Side-chain changes in a nanobody designed against a putative acetyltransferase

The surface covered by the binder was a largely nonpolar patch, formed by two helices, a β-strand and the adjoining loops. It belonged to a putative ribosomal-protein-alanine acetyltransferase from the NPAAA clade, of which the sequence below may be a single domain. Every structure and outcome described here was computed, and none was measured in an assay.

Target: MRKKCRDSFGIATHAVKQVVKAAFSEFPHLERLQALVDVENVASQRVLEKAGFQREGVLRKYVVIKGKSRDMITFSVLPNDPLS

Starting nanobody: QVQLQESGGGLVQAGGSLRLSCTYSGQTSLINLMGWFRQAPGKERETVATIGLGSGSAQYADAVKGRFTISRDNAKDTVYLEMNSLKPEDTAVYYCASFVSLFGIPFLLNWGQGTQVTVSS

Structure prediction before any mutation:
């Protein structure tokens, strides 16, 4: 099992970039790809930021997971956004 | 191109039941999570329920727990929302949405056109 730090973020960031490319390729009319991340899930937020997603805001008590209302952060990326 | 087609909406008396269907076509291997959302007049769109297409694991908004059931039939590329004990507060346009979920992060791919559910008292 690899270290939790940068190796985990690097693998996840790379996989997210591949999903972005696949989504825009397979959905050619898609003008934005949106992701929702729990406000408490800092690791996923950092992965999306590193992958080039932009934070757009917080949806308060947006979903219930295991009986608890969760606030979600909306992230997005556009087809021409840099993903490097 | 993936397309989502909702059906099954309509007018129903409070306490009644409806079953919504959403058929998805196209790149089914990319899609691994589906959801039902709703939007009442003057309100923001909200999550109703989601289901993993592989696992069958479902999640629900508090307002619908115990009354609504989301399910999938992967052989028909269809997800369902079975709505029981309907209340006037459930009146909304109901939307199907498709996602690719990776590392627990849902990436929204597409919305359906919506189907109206009206619950009269």
């Amino acid at each position: 099992m690899r270290k939790k730090c940068r190796d985990s973020f690097g693998i996840a960031t790379h996989a997210v970039k591949q999903v972005v490319k696949a989504a825009f390729s397979e959905f050619p009319h898609l003008e934005r790809l949106q992701a929702l991340v729990d406000v408490e899930n800092v690791a996923s937020q950092r992965v999306l930021e590193k992958a080039g997603f932009q934070r757009e805001g917080v949806l308060r008590k947006y979903v219930v997971i295991k009986g608890k209302s969760r606030d979600m952060i909306t992230f997005s990326v556009l087809p021409n956004d840099p993903l490097s | 191109q993936v397309q989502l087609q909702e059906s099954g909406g309509g007018l129903v008396q409070a306490g009644g039941s409806l079953r919504l269907s959403c058929t998805y076509s196209g790149q089914t291997s990319l899609i691994n999570l589906m959801g039902w959302f709703r939007q009442a007049p003057g309100k923001e769109r909200e999550t109703v329920a989601t289901i993993g297409l592989g696992s069958g694991s479902a999640q629900y908004a508090d307002a619908v727990k115990g009354r609504f059931t989301i399910s999938r039939d992967n052989a028909k590329d269809t997800v369902y929302l079975e709505m029981n004990s309907l209340k006037p507060e459930d009146t909304a346009v109901y939307y199907c949405a498709s996602f690719v979920s990776l590392f627990g992060i849902p990436f929204l791919l597409n919305w359906g056109q919506g189907t109206q559910v009206t619950v009269s008292s």

Residues are numbered sequentially along each chain, without an antibody numbering scheme. The starting nanobody met the target mainly through CDR3, with further contacts from CDR1 and its N-terminus. Each mutant was made from, and compared with, the best design so far.

Mutant 1. Three CDR3 residues were changed: L to F at position 102, I to F at position 105 and L to F at position 108. The predicted effect on binding was a large reduction. Binder L102 had rested on target A15 and V16, I105 had lain against target S44 and L48, and L108 had shared a backbone hydrogen bond with target Q34. The mutant could not be placed reliably on the target. Three rigid rings may have crowded the site, but no single change could be blamed, and the starting design was kept.

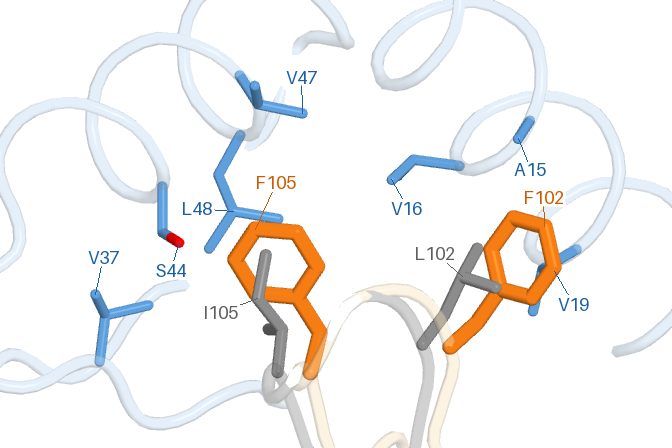
I to F at 105 and L to F at 102 near target A15, V16, S44 and L48, with old side chains in gray, new ones in orange and target residues in blue. These views use one predicted model apiece and draw its polar contacts as dashes; only those that persist from model to model count as bonds in the text.

Mutant 2. Once L was changed to R at position 30, in CDR1, the binder was predicted to hold the target more loosely. The leucine had packed against target E26 and F27. An arginine might in principle pair with the glutamate, but no dependable arrangement of the complex emerged. Nonpolar contact was perhaps worth more here than a complementary charge. The change was dropped.

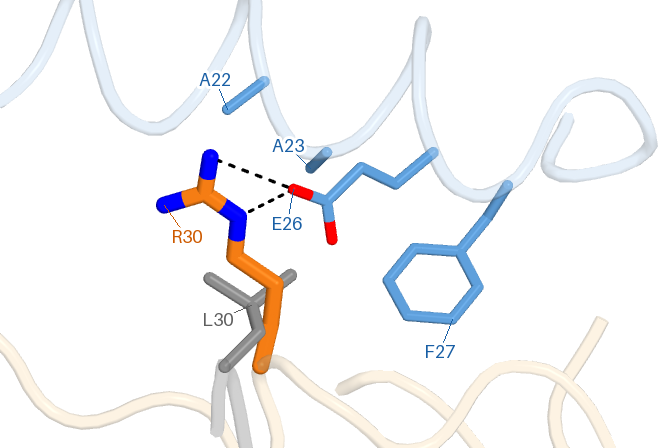
L to R at 30, beside target A22, A23, E26 and F27.

Mutant 3. Changing L to Y at position 102 shifted predicted binding unfavorably. The leucine had covered target A15 and V16, small nonpolar residues on a helix, and the position of the tyrosine was uncertain. A long ring with a polar tip probably suited this surface less well than an aliphatic side chain. Leucine was retained.

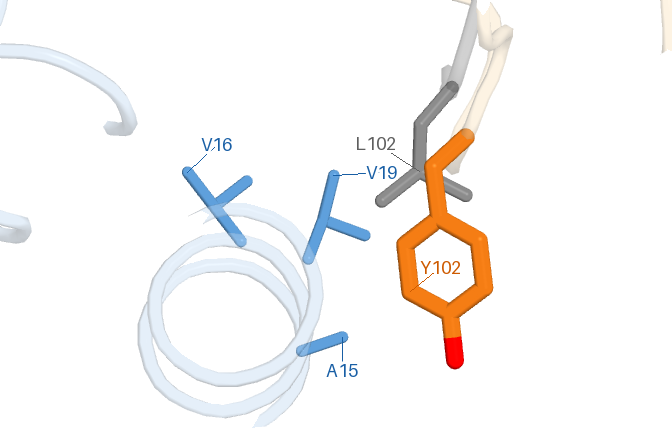
L to Y at 102, beside target A15, V16 and V19.

Mutant 4. Following a change of F to Y at position 107, predicted binding was greatly reduced. This CDR3 phenylalanine had occupied a hydrophobic pocket lined by target V16, L33, A35, L48 and F53, and the mutant had no well-defined fit. Tyrosine adds only a hydroxyl, but that group needs both room and a hydrogen-bonding partner, and the pocket probably lacked one or both. The mutant was discarded.

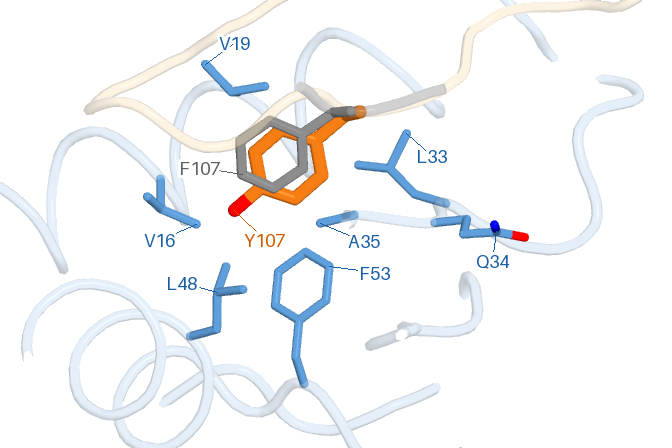
F to Y at 107, overlaid on the earlier design's pose, among target V16, L33, A35, L48 and F53.

Mutant 5. The changes were L to I at position 30, I to R at position 105 and F to Y at position 107. Their combined effect on computed binding was a large reduction. The original residues had touched target E26 and F27, target S44 and L48, and the hydrophobic pocket, respectively, and none of their replacements could be located with confidence. Y107 alone had produced a large predicted loss, so the result said little about the other two changes. None was kept.

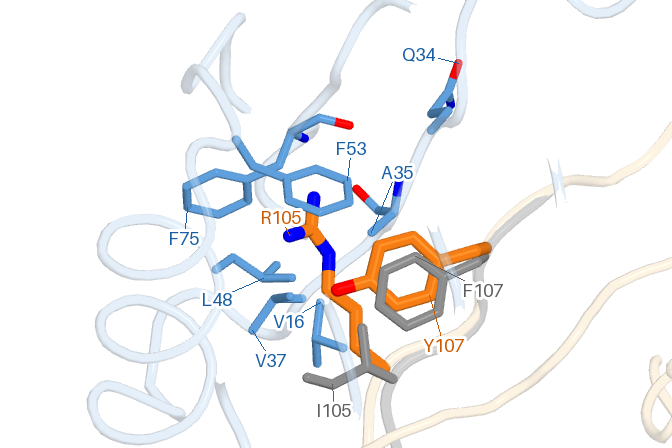
F to Y at 107 and I to R at 105, overlaid on the earlier design's pose, near target V16, A35, V37, L48 and F53.

Mutant 6. With G to S at position 54, V to F at position 100 and F to D at position 103, the binder was expected to hold the target much more loosely. G54, in CDR2, had made no lasting contact, whereas V100 had touched target V19 and F103 had covered target A12 and A15. No trustworthy complex was obtained. Aspartate would offer little to two methyl side chains, and a ring at 100 might have been too bulky, but these possibilities were not separated. The starting design remained in place.

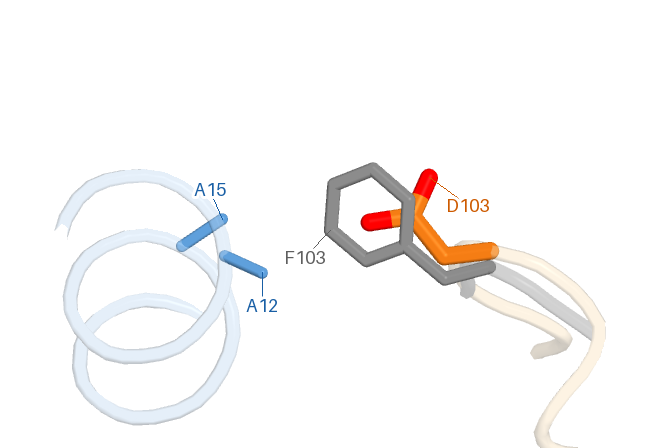
F to D at 103, beside target A12 and A15.

Mutant 7. A change of F to D at position 107 shifted predicted binding very unfavorably. It removed the ring from the pocket between target V16, L33, A35, L48 and F53, and the way the mutant sat was left unresolved. A small charged group would fill little of that space and be costly to strip of water. Together with mutant 4, this suggested that the pocket needed a wholly nonpolar occupant, and F107 stayed.

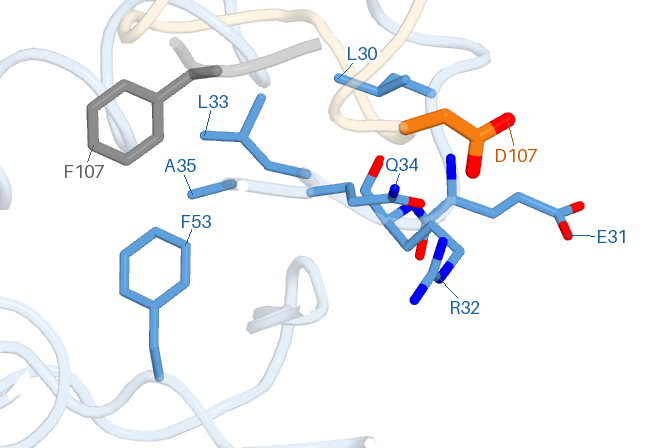
F to D at 107, overlaid on the earlier design's pose, near target L33, Q34, A35 and F53.

Mutant 8. Following I to W at position 105, L to W at position 108 and L to Y at position 109, computed binding fell sharply. These binder residues had met target S44 and L48, the backbone of target Q34, and target F27, respectively. The new side chains had no reliable placement. As in mutant 1, several large rings may have overfilled the space around CDR3, and the set was abandoned.

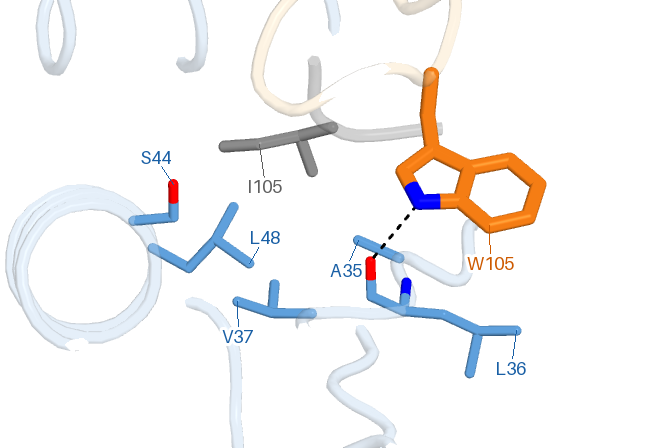
I to W at 105, near target A35, L36, V37, S44 and L48.

Mutant 9. This mutant combined L to K at position 30, F to I at position 103 and I to Y at position 105. The predicted effect was a large reduction in binding. Earlier packing against target E26 and F27, A12 and A15, and S44 and L48 could not be followed into a dependable model. Lysine repeated the positive charge of mutant 2, while the other changes altered the shapes that met the two helices. Any of them might have contributed, and none was carried forward.

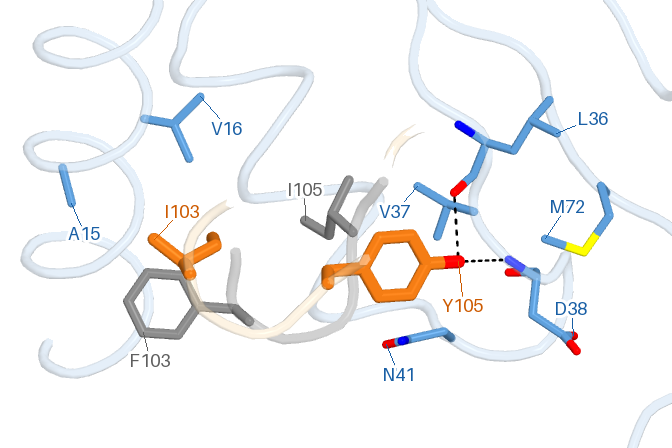
I to Y at 105 and F to I at 103, near target A15, V16, V37 and N41.

Mutant 10. Once Q was changed to N at position 59, V to T at position 100 and I to V at position 105, the binder was predicted to bind more loosely. Q59, in CDR2, had no persistent contact, and the mutant's orientation was uncertain. Threonine would bring a hydroxyl toward target V19, and valine would offer one carbon fewer to target S44 and L48. Even conservative changes could therefore be costly in combination. The starting design was still the best design so far.

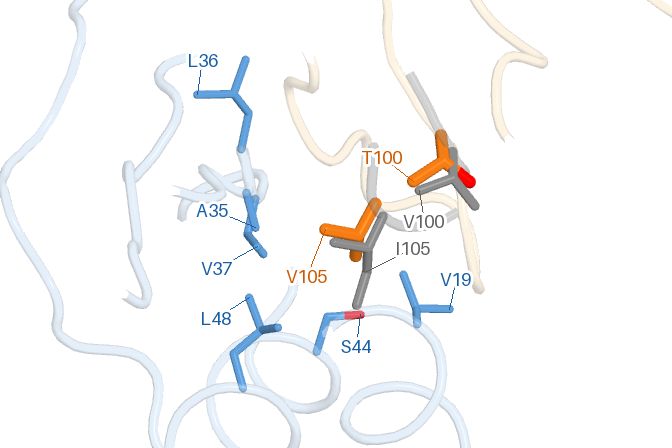
I to V at 105 and V to T at 100, near target V19, S44 and L48.

Mutant 11. Changing P to T at position 106, in CDR3, gave a large favorable shift in predicted binding. The proline had only grazed target Q34, A35 and L36, whereas threonine formed a backbone-to-backbone hydrogen bond with L36. Proline lacks an amide hydrogen, so its replacement probably allowed the loop to pair with the target strand. The backbone of binder F103 also gained a hydrogen bond to target S44, and F107 reached target V19. Binder L30, V100 and L102 lost contacts with target E26, V19 and A15, respectively. This mutant became the best design so far.

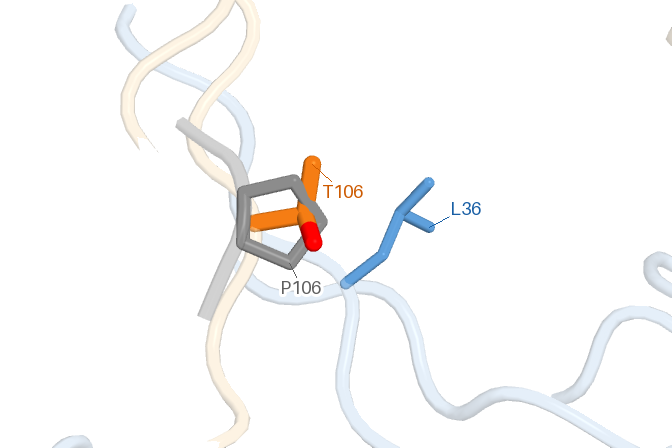
P to T at 106, beside target L36.

Mutant 12. Following a change of L to V at position 108, predicted binding was essentially unaltered. Valine preserved the backbone hydrogen bond with target Q34 and added packing against target Q34 and L36. The extra contact brought no clear benefit, which suggested that either aliphatic side chain would serve. Leucine was kept.

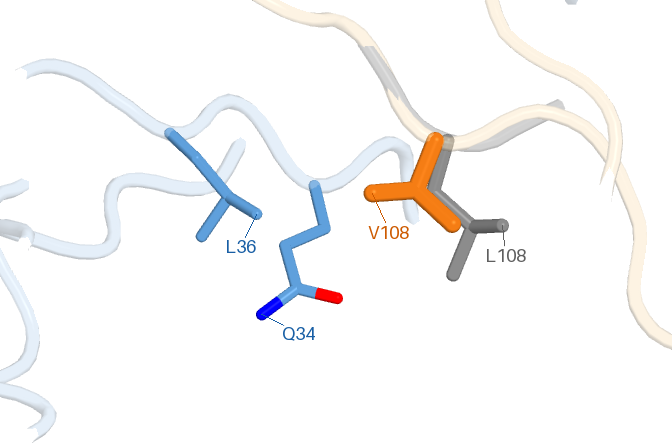
L to V at 108, beside target Q34 and L36.

Mutant 13. The changes were S to F at position 29, G to R at position 52 and T to M at position 106. Their predicted effect on binding was an improvement. In CDR1, F29 lay against target E26, where serine had made no regular contact. In CDR2, neither G52 nor R52 steadily touched the target. M106 kept the backbone bond with target L36, and its longer nonpolar side chain reached target V63, while binder N110 lost contact with target F27. The added packing was a plausible cause, though no change was isolated. All three were carried forward.

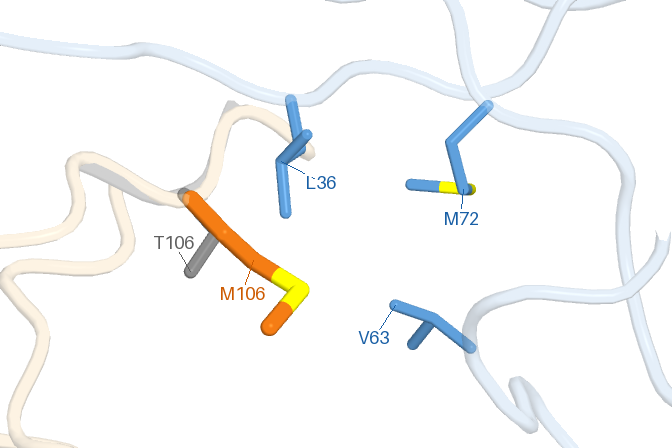
T to M at 106, near target L36, V63 and M72.

Mutant 14. With F changed back to S at position 29, the binder was expected to bind about as before. Serine made a hydrogen bond to target E26 in place of the ring's packing, and binder Q27 gained contact with target F27. The ring thus seemed dispensable, pointing to M106 or R52 as the source of the preceding gain. Mutant 13 remained the best design so far.

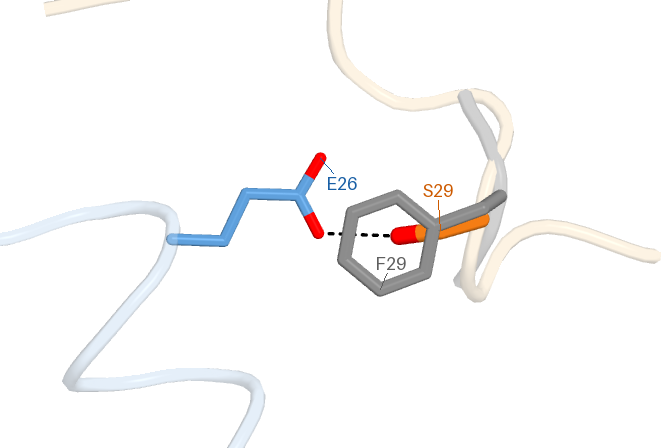
F to S at 29, beside target E26.

Mutant 15. Together, F to S at position 29, M to F at position 106 and L to E at position 109 shifted predicted binding favorably. S29 only brushed target E26. F106 maintained the backbone bond with target L36 and packed against target M72 instead of V63, which binder framework residue F37 now touched. E109 gave up leucine's contact with target F27 and hydrogen-bonded to target Y62, whose hydroxyl is a natural partner for a carboxylate. Binder Q27 gained packing on target F27 and a hydrogen bond to the backbone of target E26, while binder T47 and Q59 lost hydrogen bonds to the target backbone at Y62, K66 and G67. Since the change at 29 had been neutral alone, the gain probably arose from 106, 109 or both. This mutant became the best design so far.

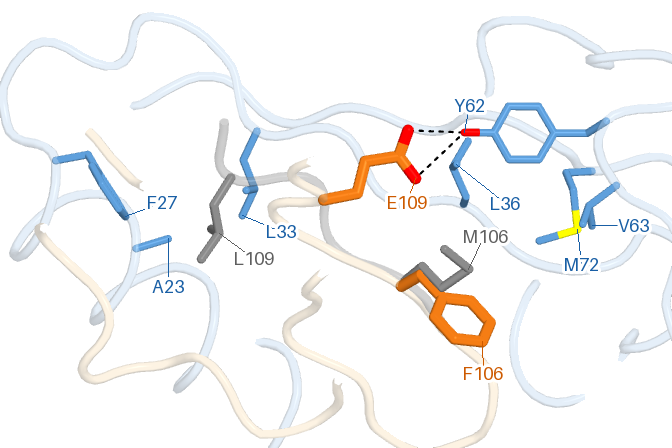
M to F at 106 and L to E at 109, near target F27, L36, Y62, V63 and M72.

Mutant 16. Following L to G at position 30, L to P at position 102 and F to I at position 106, predicted binding was greatly reduced. G30 lost the packing against target A22 and E26, and P102 left target A15 and scarcely reached V19. I106 kept the backbone bond with target L36 but no longer touched M72. Binder E44 also lost contact with target V64, and the backbone of F103 lost a hydrogen bond to target N41. Binder K65 moved away from the like charge of target K66, but any relief was apparently outweighed by the scattered losses. The changes were not adopted.

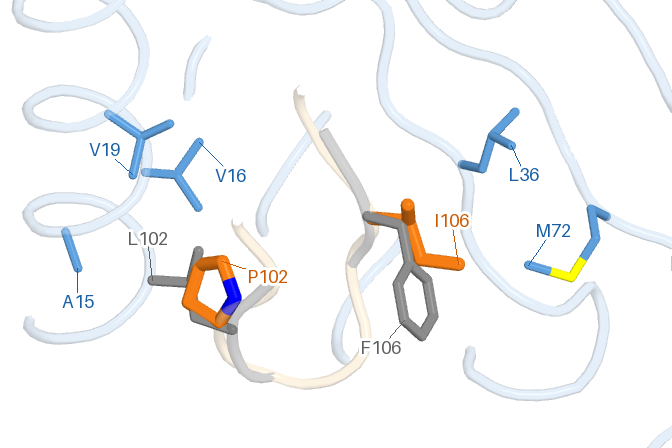
F to I at 106 and L to P at 102, near target A15, V19, L36 and M72.

Mutant 17. The effect of changing L to V at position 102 was predicted to be neutral. Valine packed against target V19 instead of A15, and binder F103 also lost contact with A15. In contrast to the tyrosine of mutant 3, a smaller aliphatic residue seemed able to find an equivalent resting place on the helix. Leucine was retained.

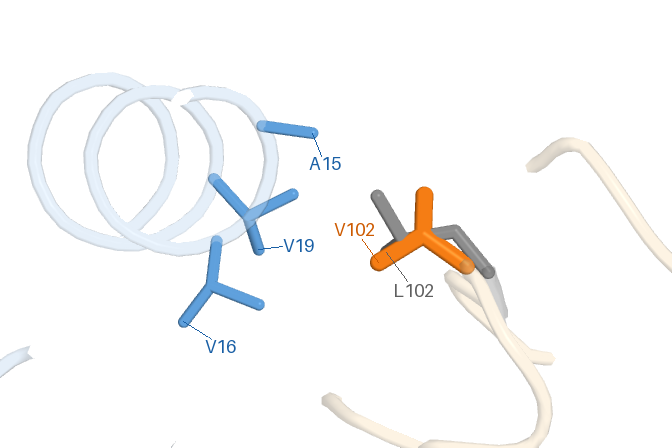
L to V at 102, beside target A15, V16 and V19.

The best design overall was mutant 15, which had a confidently modelled interface and was predicted to bind far better than the starting nanobody. Its net changes were G to R at position 52, P to F at position 106 and L to E at position 109.

Final nanobody: QVQLQESGGGLVQAGGSLRLSCTYSGQTSLINLMGWFRQAPGKERETVATIRLGSGSAQYADAVKGRFTISRDNAKDTVYLEMNSLKPEDTAVYYCASFVSLFGIFFLENWGQGTQVTVSS

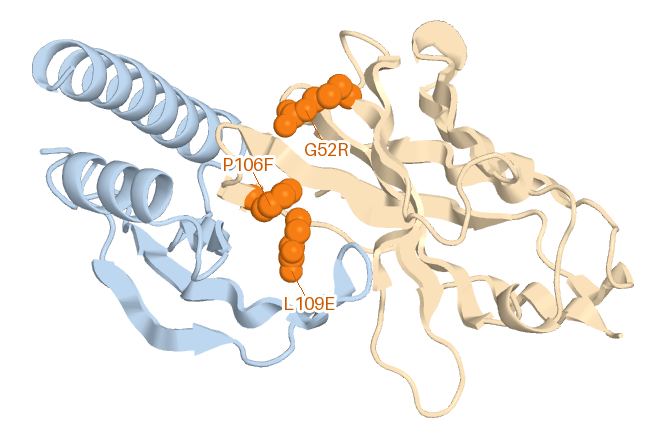
The final complex, with the target in pale blue, the binder in pale orange and the side chains that differ from the start as orange spheres.

The predictions favored a binder that filled the target's hydrophobic pocket and paired with the neighboring strand. Phenylalanine at binder position 107 suited the pocket formed by target V16, V19, L33, A35, L48 and F53. Position 106 was best served by a residue able to make a backbone hydrogen bond with target L36, probably with a large nonpolar side chain reaching target V63 or M72.

Around this core, the favored design kept nonpolar binder residues against the helices: L30, V100, F103, I105, and leucine or valine at 102. Position 108 also accepted leucine or valine, and position 29 serine or phenylalanine. Polar contacts came from binder Q27 with target E26 and binder E109 with target Y62. In the framework, R45 and T47 bonded to the backbone of target V64, and E44 formed a salt bridge with target K61, although the value of these contacts was not tested separately.

The predictions argued against proline at 106, a hydroxyl or charge at 107, tyrosine at 102 and arginine at 30. With less certainty about the individual causes, they also disfavored crowding several new rings into CDR3 or trimming several packing side chains at once.